Mutating a nanobody against the Devosiaceae UPF0235 protein IPK28_11850

The starting design is a 126-residue nanobody that sits across helices and a strand of its target, the UPF0235 protein IPK28_11850 from Devosiaceae. Nothing here is measured; all structures and outcomes are computed predictions.

Target sequence: MNLRVTPNAGVDRIDGVERRDDGTEVLRVRVRAVPDRGRANAAVAELLAALLGVPRTAIALTSGETSRLKTVRVQGDSEAIRKRLAPLDPGAGG

Starting nanobody: QVQLQESGGGLVAAGGSLRLSCAASGNIFSIYRMGWYRQAPGKERELVASINSDGSTFYADSVKGRFTISRDNAKNTVYLAMASLKPEDTAVYYCAALFLEYGPRGRRPPPATLYWGQGTQVTVSS

A model of the two together, with the target as the first chain:
């Protein structure tokens, strides 16, 4: 899962998916935490865990620790995670 | 948009009980999930319990069997009943609410905002 992270924002929010010029998709994420490497990364993991309904420890940063472009791995039952994402996006078409 | 106010914290002896309350106000009809998190000194904030709009619940392993989350939709309030408290339950307890924004064109995932209360201290003495 690829992320574009804006730290030091006024809100903890997932704004949605953006397609980059190279065809990859990134999830746009804003967090209140300052861009101190440890604080912003922790806030992002907490927000994703809350969205996906998984433990914080299931979210692992795999790249981009000091970059706004980050990659995370979500550990857990793929079927359970997919089910939780489906209700949170109740239909792309409506 | 959404404001959360915790109450019910305090000092309690080990083995004792407390009931935390979190009242939600503002634009509450799009709140999908409410929950309780806790943060002990020097540790990362962790999820303790949550309850979805359909009534389904989650509990951290460390509190299963001792804590019960419930929701009163008429009062827009979520509760955490804590029993058999241990010194390791000492933390600041935060209410949180996951607010989902529905859109006519649908996005995957939908825009989501996580709101936080200011926290209430729970201290369990031995």
């Amino acid at each position: 899962m690829n992320l574009r992270v804006t730290p030091n924002a006024g809100v903890d929010r997932i704004d949605g998916v953006e397609r980059r010029d190279d065809g990859t998709e990134v999830l746009r994420v804003r967090v209140r935490a300052v861009p101190d490497r440890g604080r912003a990364n922790a806030a992002v993991a907490e927000l994703l865990a809350a969205l996906l309904g998984v433990p914080r420890t299931a979210i692992a940063l795999t790249s981009g620790e000091t970059s706004r472009l980050k990659t995370v791995r979500v550990q857990g039952d793929s079927e359970a995670i997919r089910k939780r994402l489906a209700p949170l996006d109740p239909g792309a078409g409506g | 948009q959404v404001q959360l106010q915790e109450s019910g914290g305090g000092l309690v002896a080990a083995g004792g009980s407390l009931r935390l309350s979190c009242a939600a106000s503002g634009n509450i009809f799009s709140i999908y999930r409410m929950g309780w998190y806790r943060q002990a000194p020097g540790k990362e904030r962790e999820l303790v319990a949550s309850i979805n709009s359909d009534g389904s619940t989650f509990y951290a392993d460390s509190v299963k069997g001792r804590f019960t989350i419930s929701r009163d939709n008429a009062k827009n309030t979520v509760y955490l009943a804590m029993a058999s408290l241990k010194p390791e339950d000492t933390a600041v307890y935060y209410c949180a609410a996951l607010f989902l924004e529905y859109g006519p064109r649908g996005r995957r995932p939908p825009p989501a905002t996580l709101y936080w209360g200011q926290g209430t201290q729970v201290t369990v003495s031995s």

Numbering is sequential along each chain, not by an antibody scheme. In the binder's CDR3 loop, A112 and L114 form backbone hydrogen bonds with target strand residues I14 and D12, respectively. Binder E101 and T113 engage target R13, and binder P109 rests on target L27. In CDR1, Y32 and R33 reach the target helices at L88 and A50. From the framework, R45 and W116 meet target E46, while E44 pairs with target R56. Each design is built from and compared with the best so far, called the working design.

1. The mutations Y32->S/R33->G/G106->S/P110->E alter both loops. Y32 lies against target L88, R33 hydrogen-bonds to the backbone of target A50, and G106 and P110 graze target D89 and L88. Predicted binding is greatly reduced, and no reliable pose emerges. Shortening both CDR1 side chains may remove support on the helices, although the CDR3 mutations could also contribute.

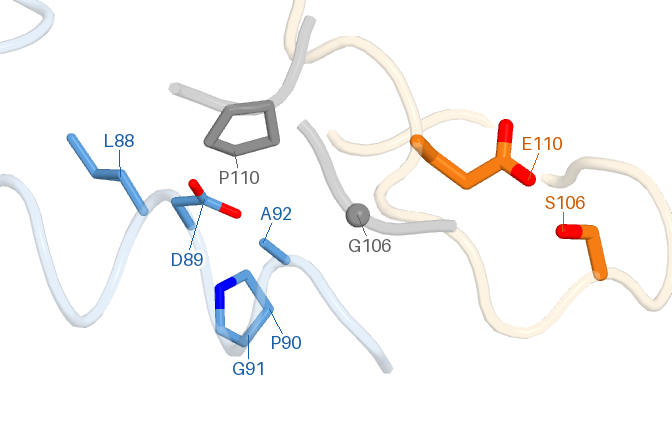
P110->E and G106->S overlaid on the earlier pose near target L88, D89 and P90, with old side chains gray, new ones orange and target residues blue. The close-ups each come from a single predicted structure, whose polar contacts are dashed; only those that persist from model to model count as bonds in the text.

2. In E101->I/Y102->F/R105->H/P110->L, the original E101 forms a salt bridge with target R13 and P110 brushes target L88; the others make no steady contact. The design underperforms badly in silico and cannot be placed with confidence. Isoleucine cannot form the salt bridge, which is one plausible cause.

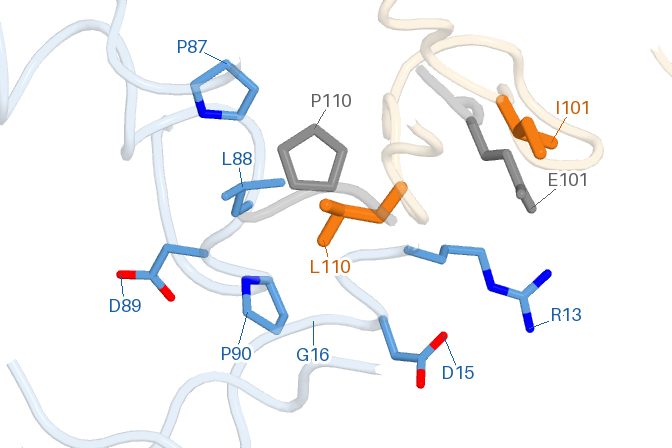
P110->L and E101->I with target R13, D15, P87 and L88.

3. Next comes Y102->F/G106->S/R108->K/T113->V. T113 hydrogen-bonds to target R13, G106 and R108 skim target D89 and V17, and Y102 has no steady partner. The result is a large predicted loss, with an uncertain pose. Valine resembles threonine in shape but lacks its hydroxyl, so a lost polar contact may contribute.

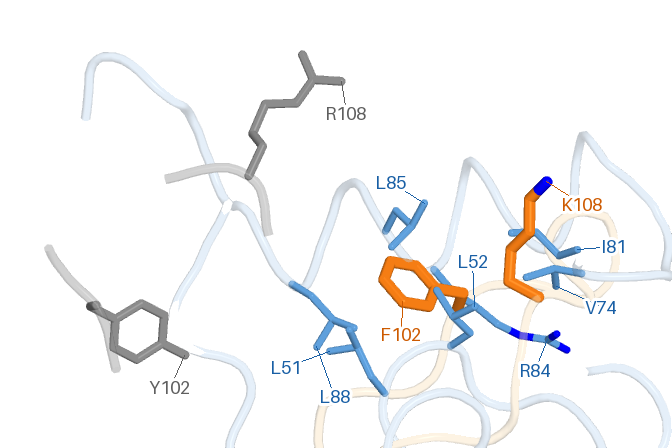
Y102->F and R108->K overlaid on the earlier pose, with target L51, R84 and L88.

4. The set E101->N/R105->K/R107->T/L114->P replaces two uninvolved arginines, the salt-bridge partner of target R13, and L114, which bonds to target D12 and nestles against target L47 and A50. The modelled interaction gets much weaker, leaving no dependable pose. Proline lacks a backbone NH and could disturb strand pairing, while asparagine removes the charge at 101.

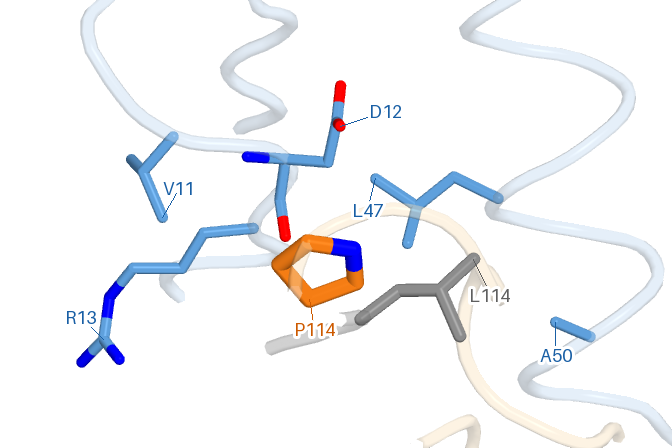
L114->P overlaid on the earlier pose beside target D12, L47 and A50.

5. With R33->K/L100->W/P110->L/A112->Q, the contacts concerned are the bonds from R33 and A112 to the target backbone at A50 and I14, and light touches from L100 and P110 on target L88. These mutations are predicted to weaken binding sharply. The pose is unresolved, so crowding by the larger tryptophan and glutamine is only a possibility.

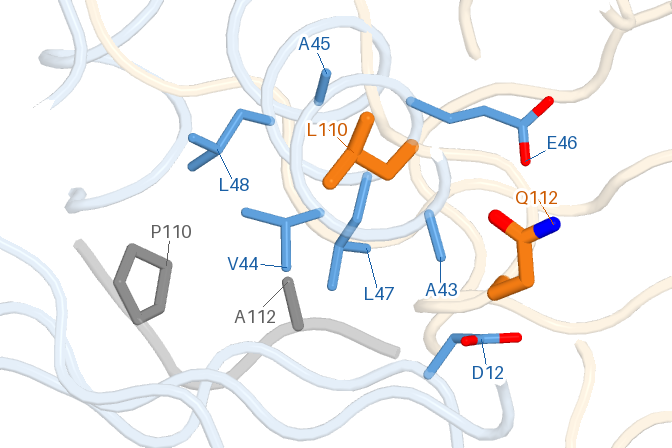
A112->Q and P110->L overlaid on the earlier pose, with target D12, E46 and L47.

6. This design carries Y32->R/Y102->F/P110->T/A112->S. Y32 and, more faintly, P110 touch target L88, A112 pairs with target I14, and Y102 has no regular contact. Predicted binding is strongly reduced, and no clear placement is found. Charged arginine and polar serine may be poorly suited to the hydrophobic surface around target L88 and I14.

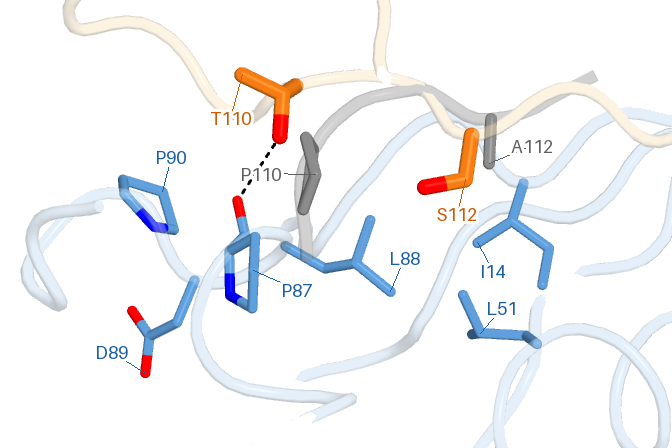
A112->S and P110->T with target I14, L51, P87 and L88.

7. The combination Y32->M/E101->D/Y102->W/L114->V changes the unengaged Y102 along with Y32 on target L88, E101 on target R13, and L114 on target D12, L47 and A50. A large predicted loss follows, without a trustworthy pose. Aspartate and valine preserve charge and hydrophobicity, respectively, but both are shorter and may fail to reach their partners.

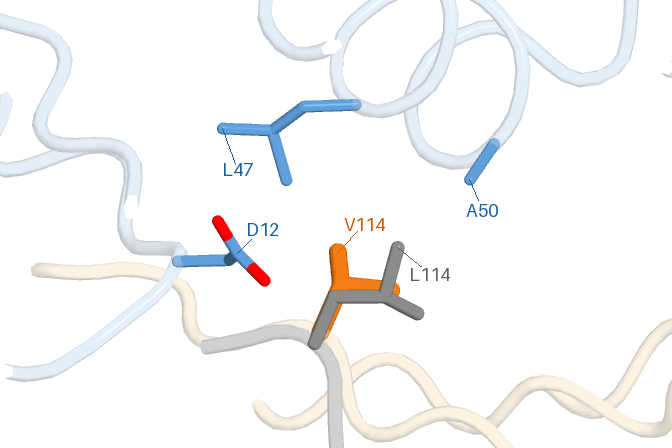
L114->V with target D12, L47 and A50.

8. In L98->I/G106->Y/A112->S/L114->F, both strand-pairing residues change, as do L98, which grazes target A50 and L51, and G106, which grazes target D89. The design underperforms by a wide margin in silico, and its pose is uncertain. Although the strand bonds use backbone atoms, the side chains at 112 and 114 probably must fit for those bonds to form.

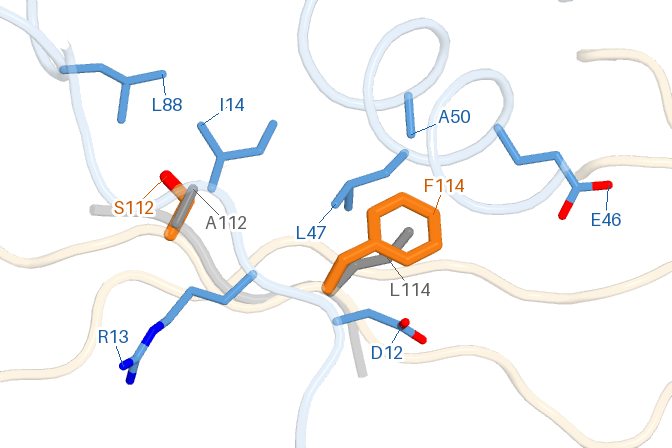
L114->F and A112->S with target D12, I14, L47 and A50.

9. The mutations L100->A/P104->R/R108->I/A112->M replace the partner of target I14, A112, and the unengaged P104. L100 and R108 lightly touch target L88 and V17. Predicted binding is reduced. In a shifted pose, M112 keeps the backbone bond and meets target L51 and L88, while binder R33 gains a bond to the backbone of target L51. A100 and R104 have no steady contact, and I108 skims the target's C-terminal tail. The contacts do not readily explain the loss.

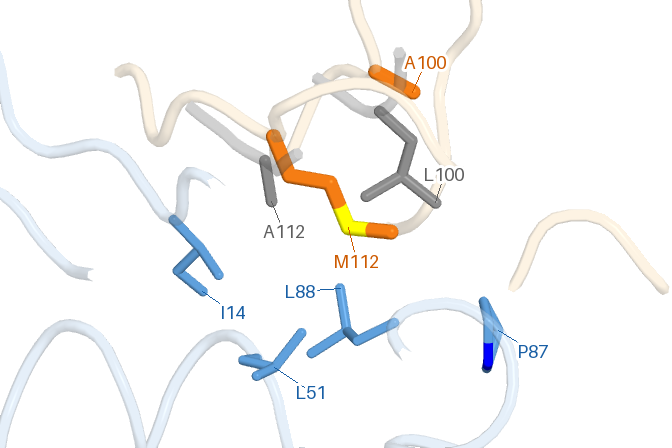
A112->M and L100->A with target I14, L51, P87 and L88.

10. Before Y32->W/Y102->V/G106->R/P110->K, Y32 rests on target L88, G106 and P110 brush target D89 and L88, and Y102 is unengaged. With the mutations, the modelled interaction gets far weaker. The binder shifts, placing W32 on target L51 and R84, R33 at the backbone of target L51, and P109 on target G16. V102 and R106 find no partner. K110 grazes target I14, P87 and L88, where an unpaired charge may be costly.

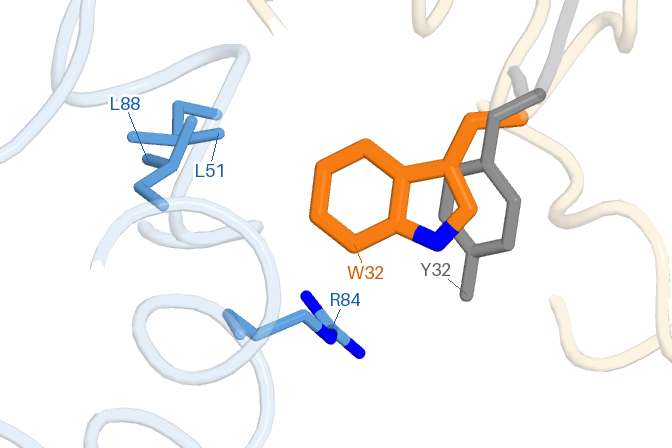
Y32->W with target L51, R84 and L88.

11. The next design is P104->F/G106->N/P111->Y/L114->V. P104 has no steady contact, G106 skims target D89, P111 skims target R13 through D15, and L114 engages target D12, L47 and A50. Predicted binding is greatly reduced, with no reliable pose. Valine at 114 is shared with design 7, which casts suspicion on it without isolating it.

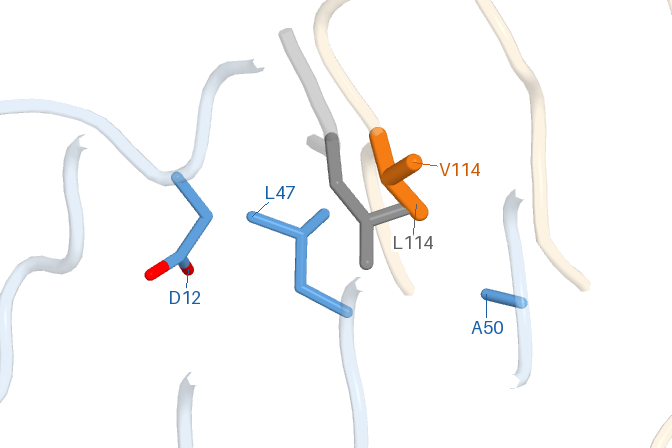
L114->V beside target D12, L47 and A50.

12. In R33->N/R107->Y/A112->S/T113->K, the original R33, A112 and T113 hydrogen-bond to target A50, I14 and R13, respectively, while R107 has no regular partner. The predicted loss is large, and the binder has no convincing placement. Lysine beside target R13 could cause repulsion, and serine at 112 also accompanies the losses in designs 6 and 8.

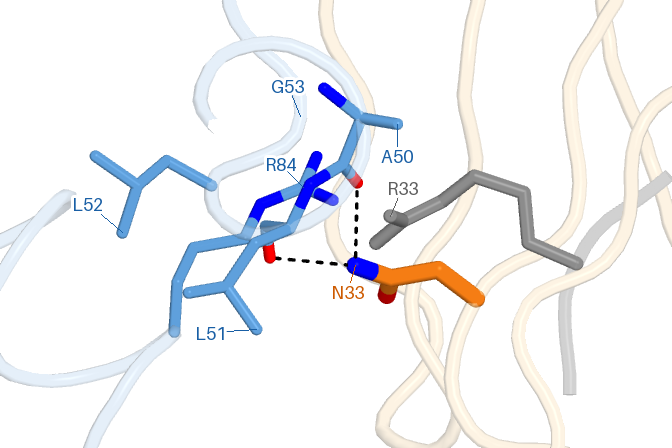
R33->N with target A50, L51, G53 and R84.

13. The set R33->Y/Y102->R/R108->T/P109->S affects R33's bond to target A50, R108's light touch on target V17, P109's contact with target L27, and the unengaged Y102. Predicted binding is essentially unchanged, so the starting nanobody remains the working design. The pose shifts: Y33 lies against target A50, T108 grazes target P90, and S109 bonds to the backbone of target L88 while touching that residue and P90. These contacts may offset those given up.

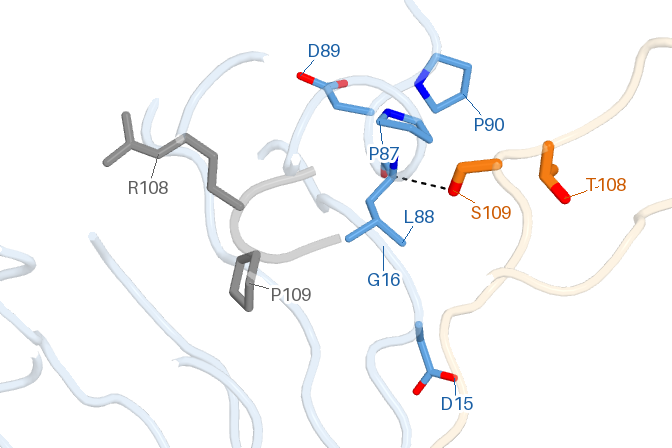
P109->S and R108->T near target L88, D89 and P90, with the old binder overlaid on the new pose.

14. This design carries R33->N/N52->F/L98->I/P111->R. R33 bonds to target A50, N52 in CDR2 has no steady contact, L98 grazes target A50 and L51, and P111 skims target R13 through D15. Predicted binding is greatly improved, and this becomes the working design. In a shifted pose, N33 keeps the backbone bond, F52 covers target L51, G53 and R84, and I98 settles against target A50 and L51. R111 forms a salt bridge with target D15 despite lying against the like-charged target R13. Binder L47 also meets target G53 and V54, and binder S56 bonds to target R84. Broader hydrophobic packing and the new charge pair probably help. Asparagine 33 and isoleucine 98 each appear in an earlier loss, so a combination's outcome is no verdict on each member.

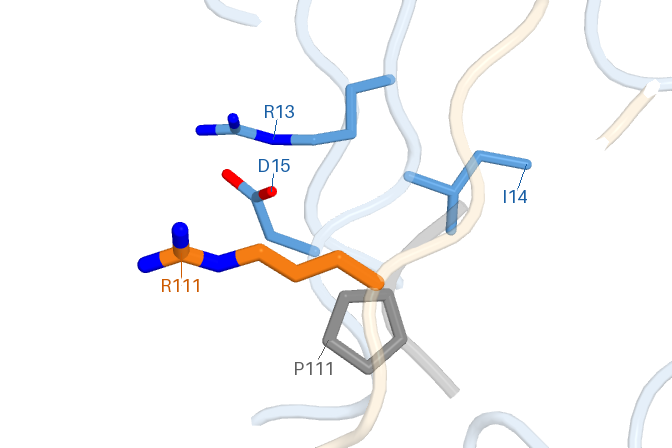
P111->R with target R13, I14 and D15.

15. The mutations S50->G/S56->E/F58->L/T113->I are made on design 14. There, S50 brushes target G53, S56 bonds to target R84, F58 covers target G53 and P55, and T113 leans on target R13. The modelled interaction gets much weaker. E56 forms a salt bridge with target R84, I113 stays on target R13, and A112 gains target L88. However, G50 loses contact, L58 misses target P55, and binder L47, F52 and P109 release target G53, L51 and G16. The lost packing may outweigh the added charge pair.

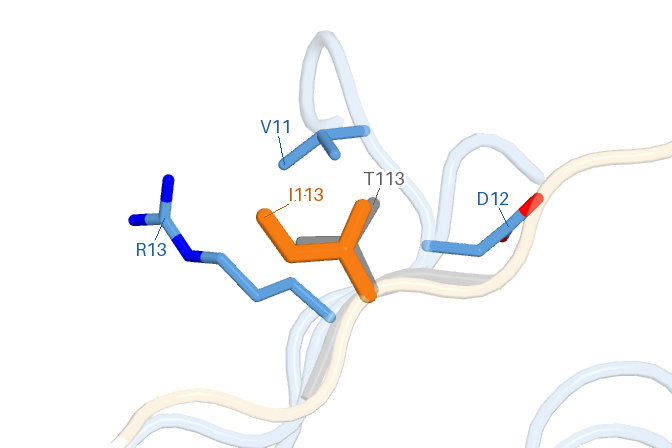
T113->I with target V11, D12 and R13.

16. In S56->L/I98->V/P110->T/R111->I, the original S56 bonds to target R84, I98 sits on target A50 and L51, P110 grazes the target strand and P87 and L88, and R111 pairs with target D15. The design underperforms in silico. V98 and I111 retain their packing, T110 meets target L88 and P90, and binder D54 and R108 gain polar contacts with target R84 and D89. Yet L56 loses the hydrogen bond and I111 the salt bridge, while binder F52, F58 and P109 each give up some packing, which together may explain the decline.

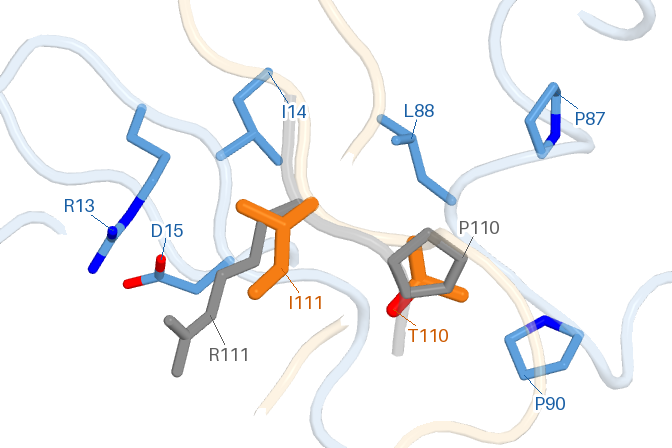
P110->T and R111->I with target R13, D15, L88 and P90.

17. Next is Y32->F/N33->K/I98->M/T113->P. Y32 now lies on target L51 and R84 and bonds to the latter's backbone. N33 bonds to target A50, I98 touches target A50 and L51, and T113 touches target R13. The mutations are predicted to weaken binding greatly. All four new residues still contact the target, but the hydrogen bonds from binder 32, 33 and 56 disappear, as does R111's packing against target D15. Packing alone apparently cannot replace these interactions.

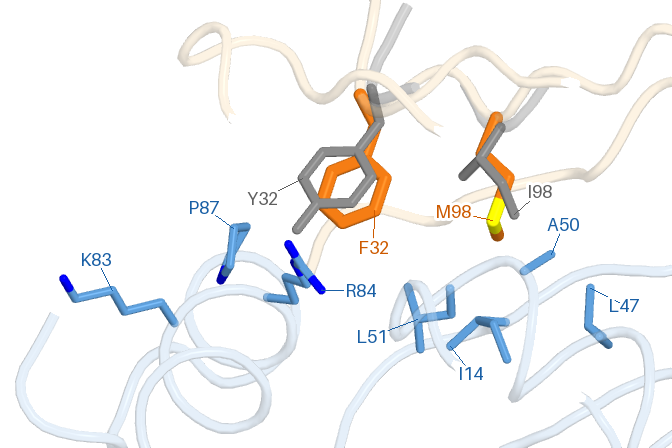
Y32->F and I98->M with target A50, L51, R84 and P87.

18. The combination Y32->D/D54->P/A112->F/L114->V changes Y32 on target L51 and R84, D54 at the fringe of target K83, and both strand-pairing residues. The outcome is a large predicted loss with no dependable pose. Removing the aromatic ring, enlarging 112 and shortening 114 could each contribute.

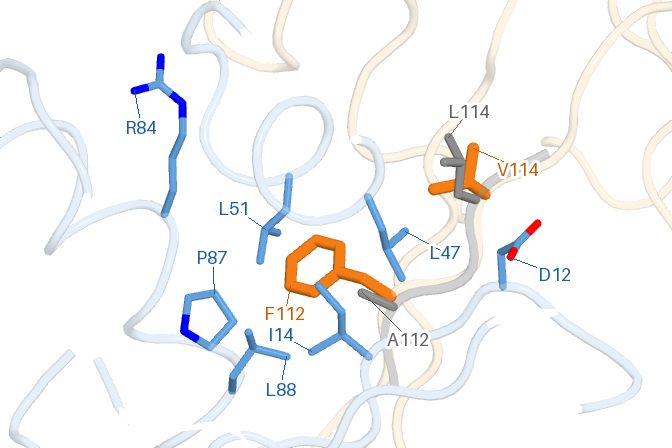
A112->F and L114->V with target D12, I14, L47 and L51.

19. In F58->Y/Y102->P/R105->G/P110->Y, the original F58 covers target G53 and P55, Y102 brushes target P87, and R105 is unengaged. P110 skims target I14 through G16, P87 and L88. The modelled interaction gets stronger, and this becomes the working design. Y110 lies against target P87 and forms a backbone-to-backbone bond with it. Binder R108 gains a bond to the backbone of target A86 and rests on target P90, while binder P109 meets target L88. Y58 keeps target P55, and P102 and G105 have no steady contact. Closer seating of CDR3 plausibly outweighs the contacts that binder L47 and F52 lose with target G53 and L51.

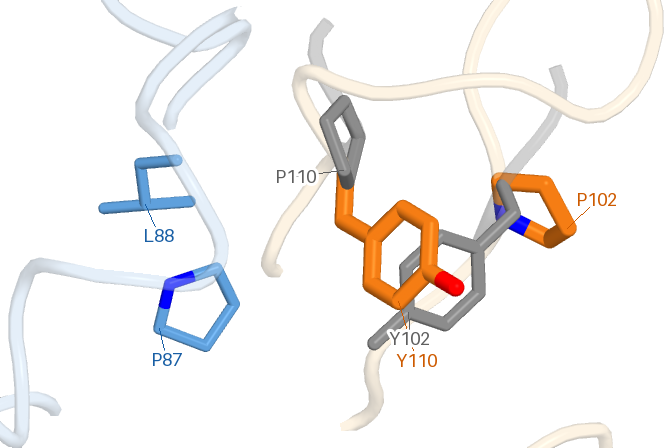
P110->Y and Y102->P with target P87 and L88.

Design 19 is the best overall, far outperforming the start in silico with a confidently predicted interface. It carries the mutations of designs 14 and 19: R33->N/N52->F/F58->Y/L98->I/Y102->P/R105->G/P110->Y/P111->R.

Final nanobody: QVQLQESGGGLVAAGGSLRLSCAASGNIFSIYNMGWYRQAPGKERELVASIFSDGSTYYADSVKGRFTISRDNAKNTVYLAMASLKPEDTAVYYCAAIFLEPGPGGRRPYRATLYWGQGTQVTVSS

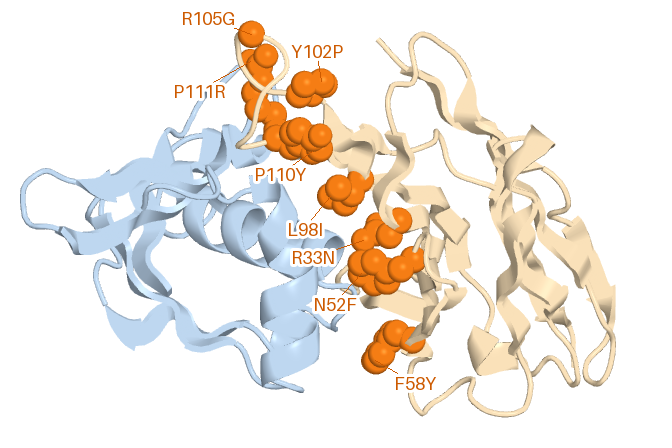
The final complex, with the target pale blue, the binder pale orange and side chains that differ from the start as orange spheres.

Because no mutation is tested alone, this target's preferences are inferences. Along its D12 to D15 strand, the predictions favor backbone pairing through a small alanine at binder 112 and a leucine at 114, whose side chain reaches target L47 and A50. Threonine at 113 and arginine at 111 cover target R13 and D15. On the helices, the predictions favor hydrogen-bonding tyrosine and asparagine at binder 32 and 33, hydrophobic phenylalanine and isoleucine at 52 and 98, and an aromatic ring at 58 over target P55. Binder R108, P109 and Y110 follow target A86 through P90. Binder D54 and S56 provide polar partners for target K83 and R84, and framework R45 and W116 hold target E46.

The predictions disfavor replacing binder Y32, A112, T113 or L114: every design that does so underperforms, even with conservative substitutions. The same holds for E101 in the starting pose, although its salt bridge is absent from the final interface. Overall, they favor extending contact from lightly engaged positions, such as 52, 98, 110 and 111, while preserving the hydrogen bonds to the target backbone.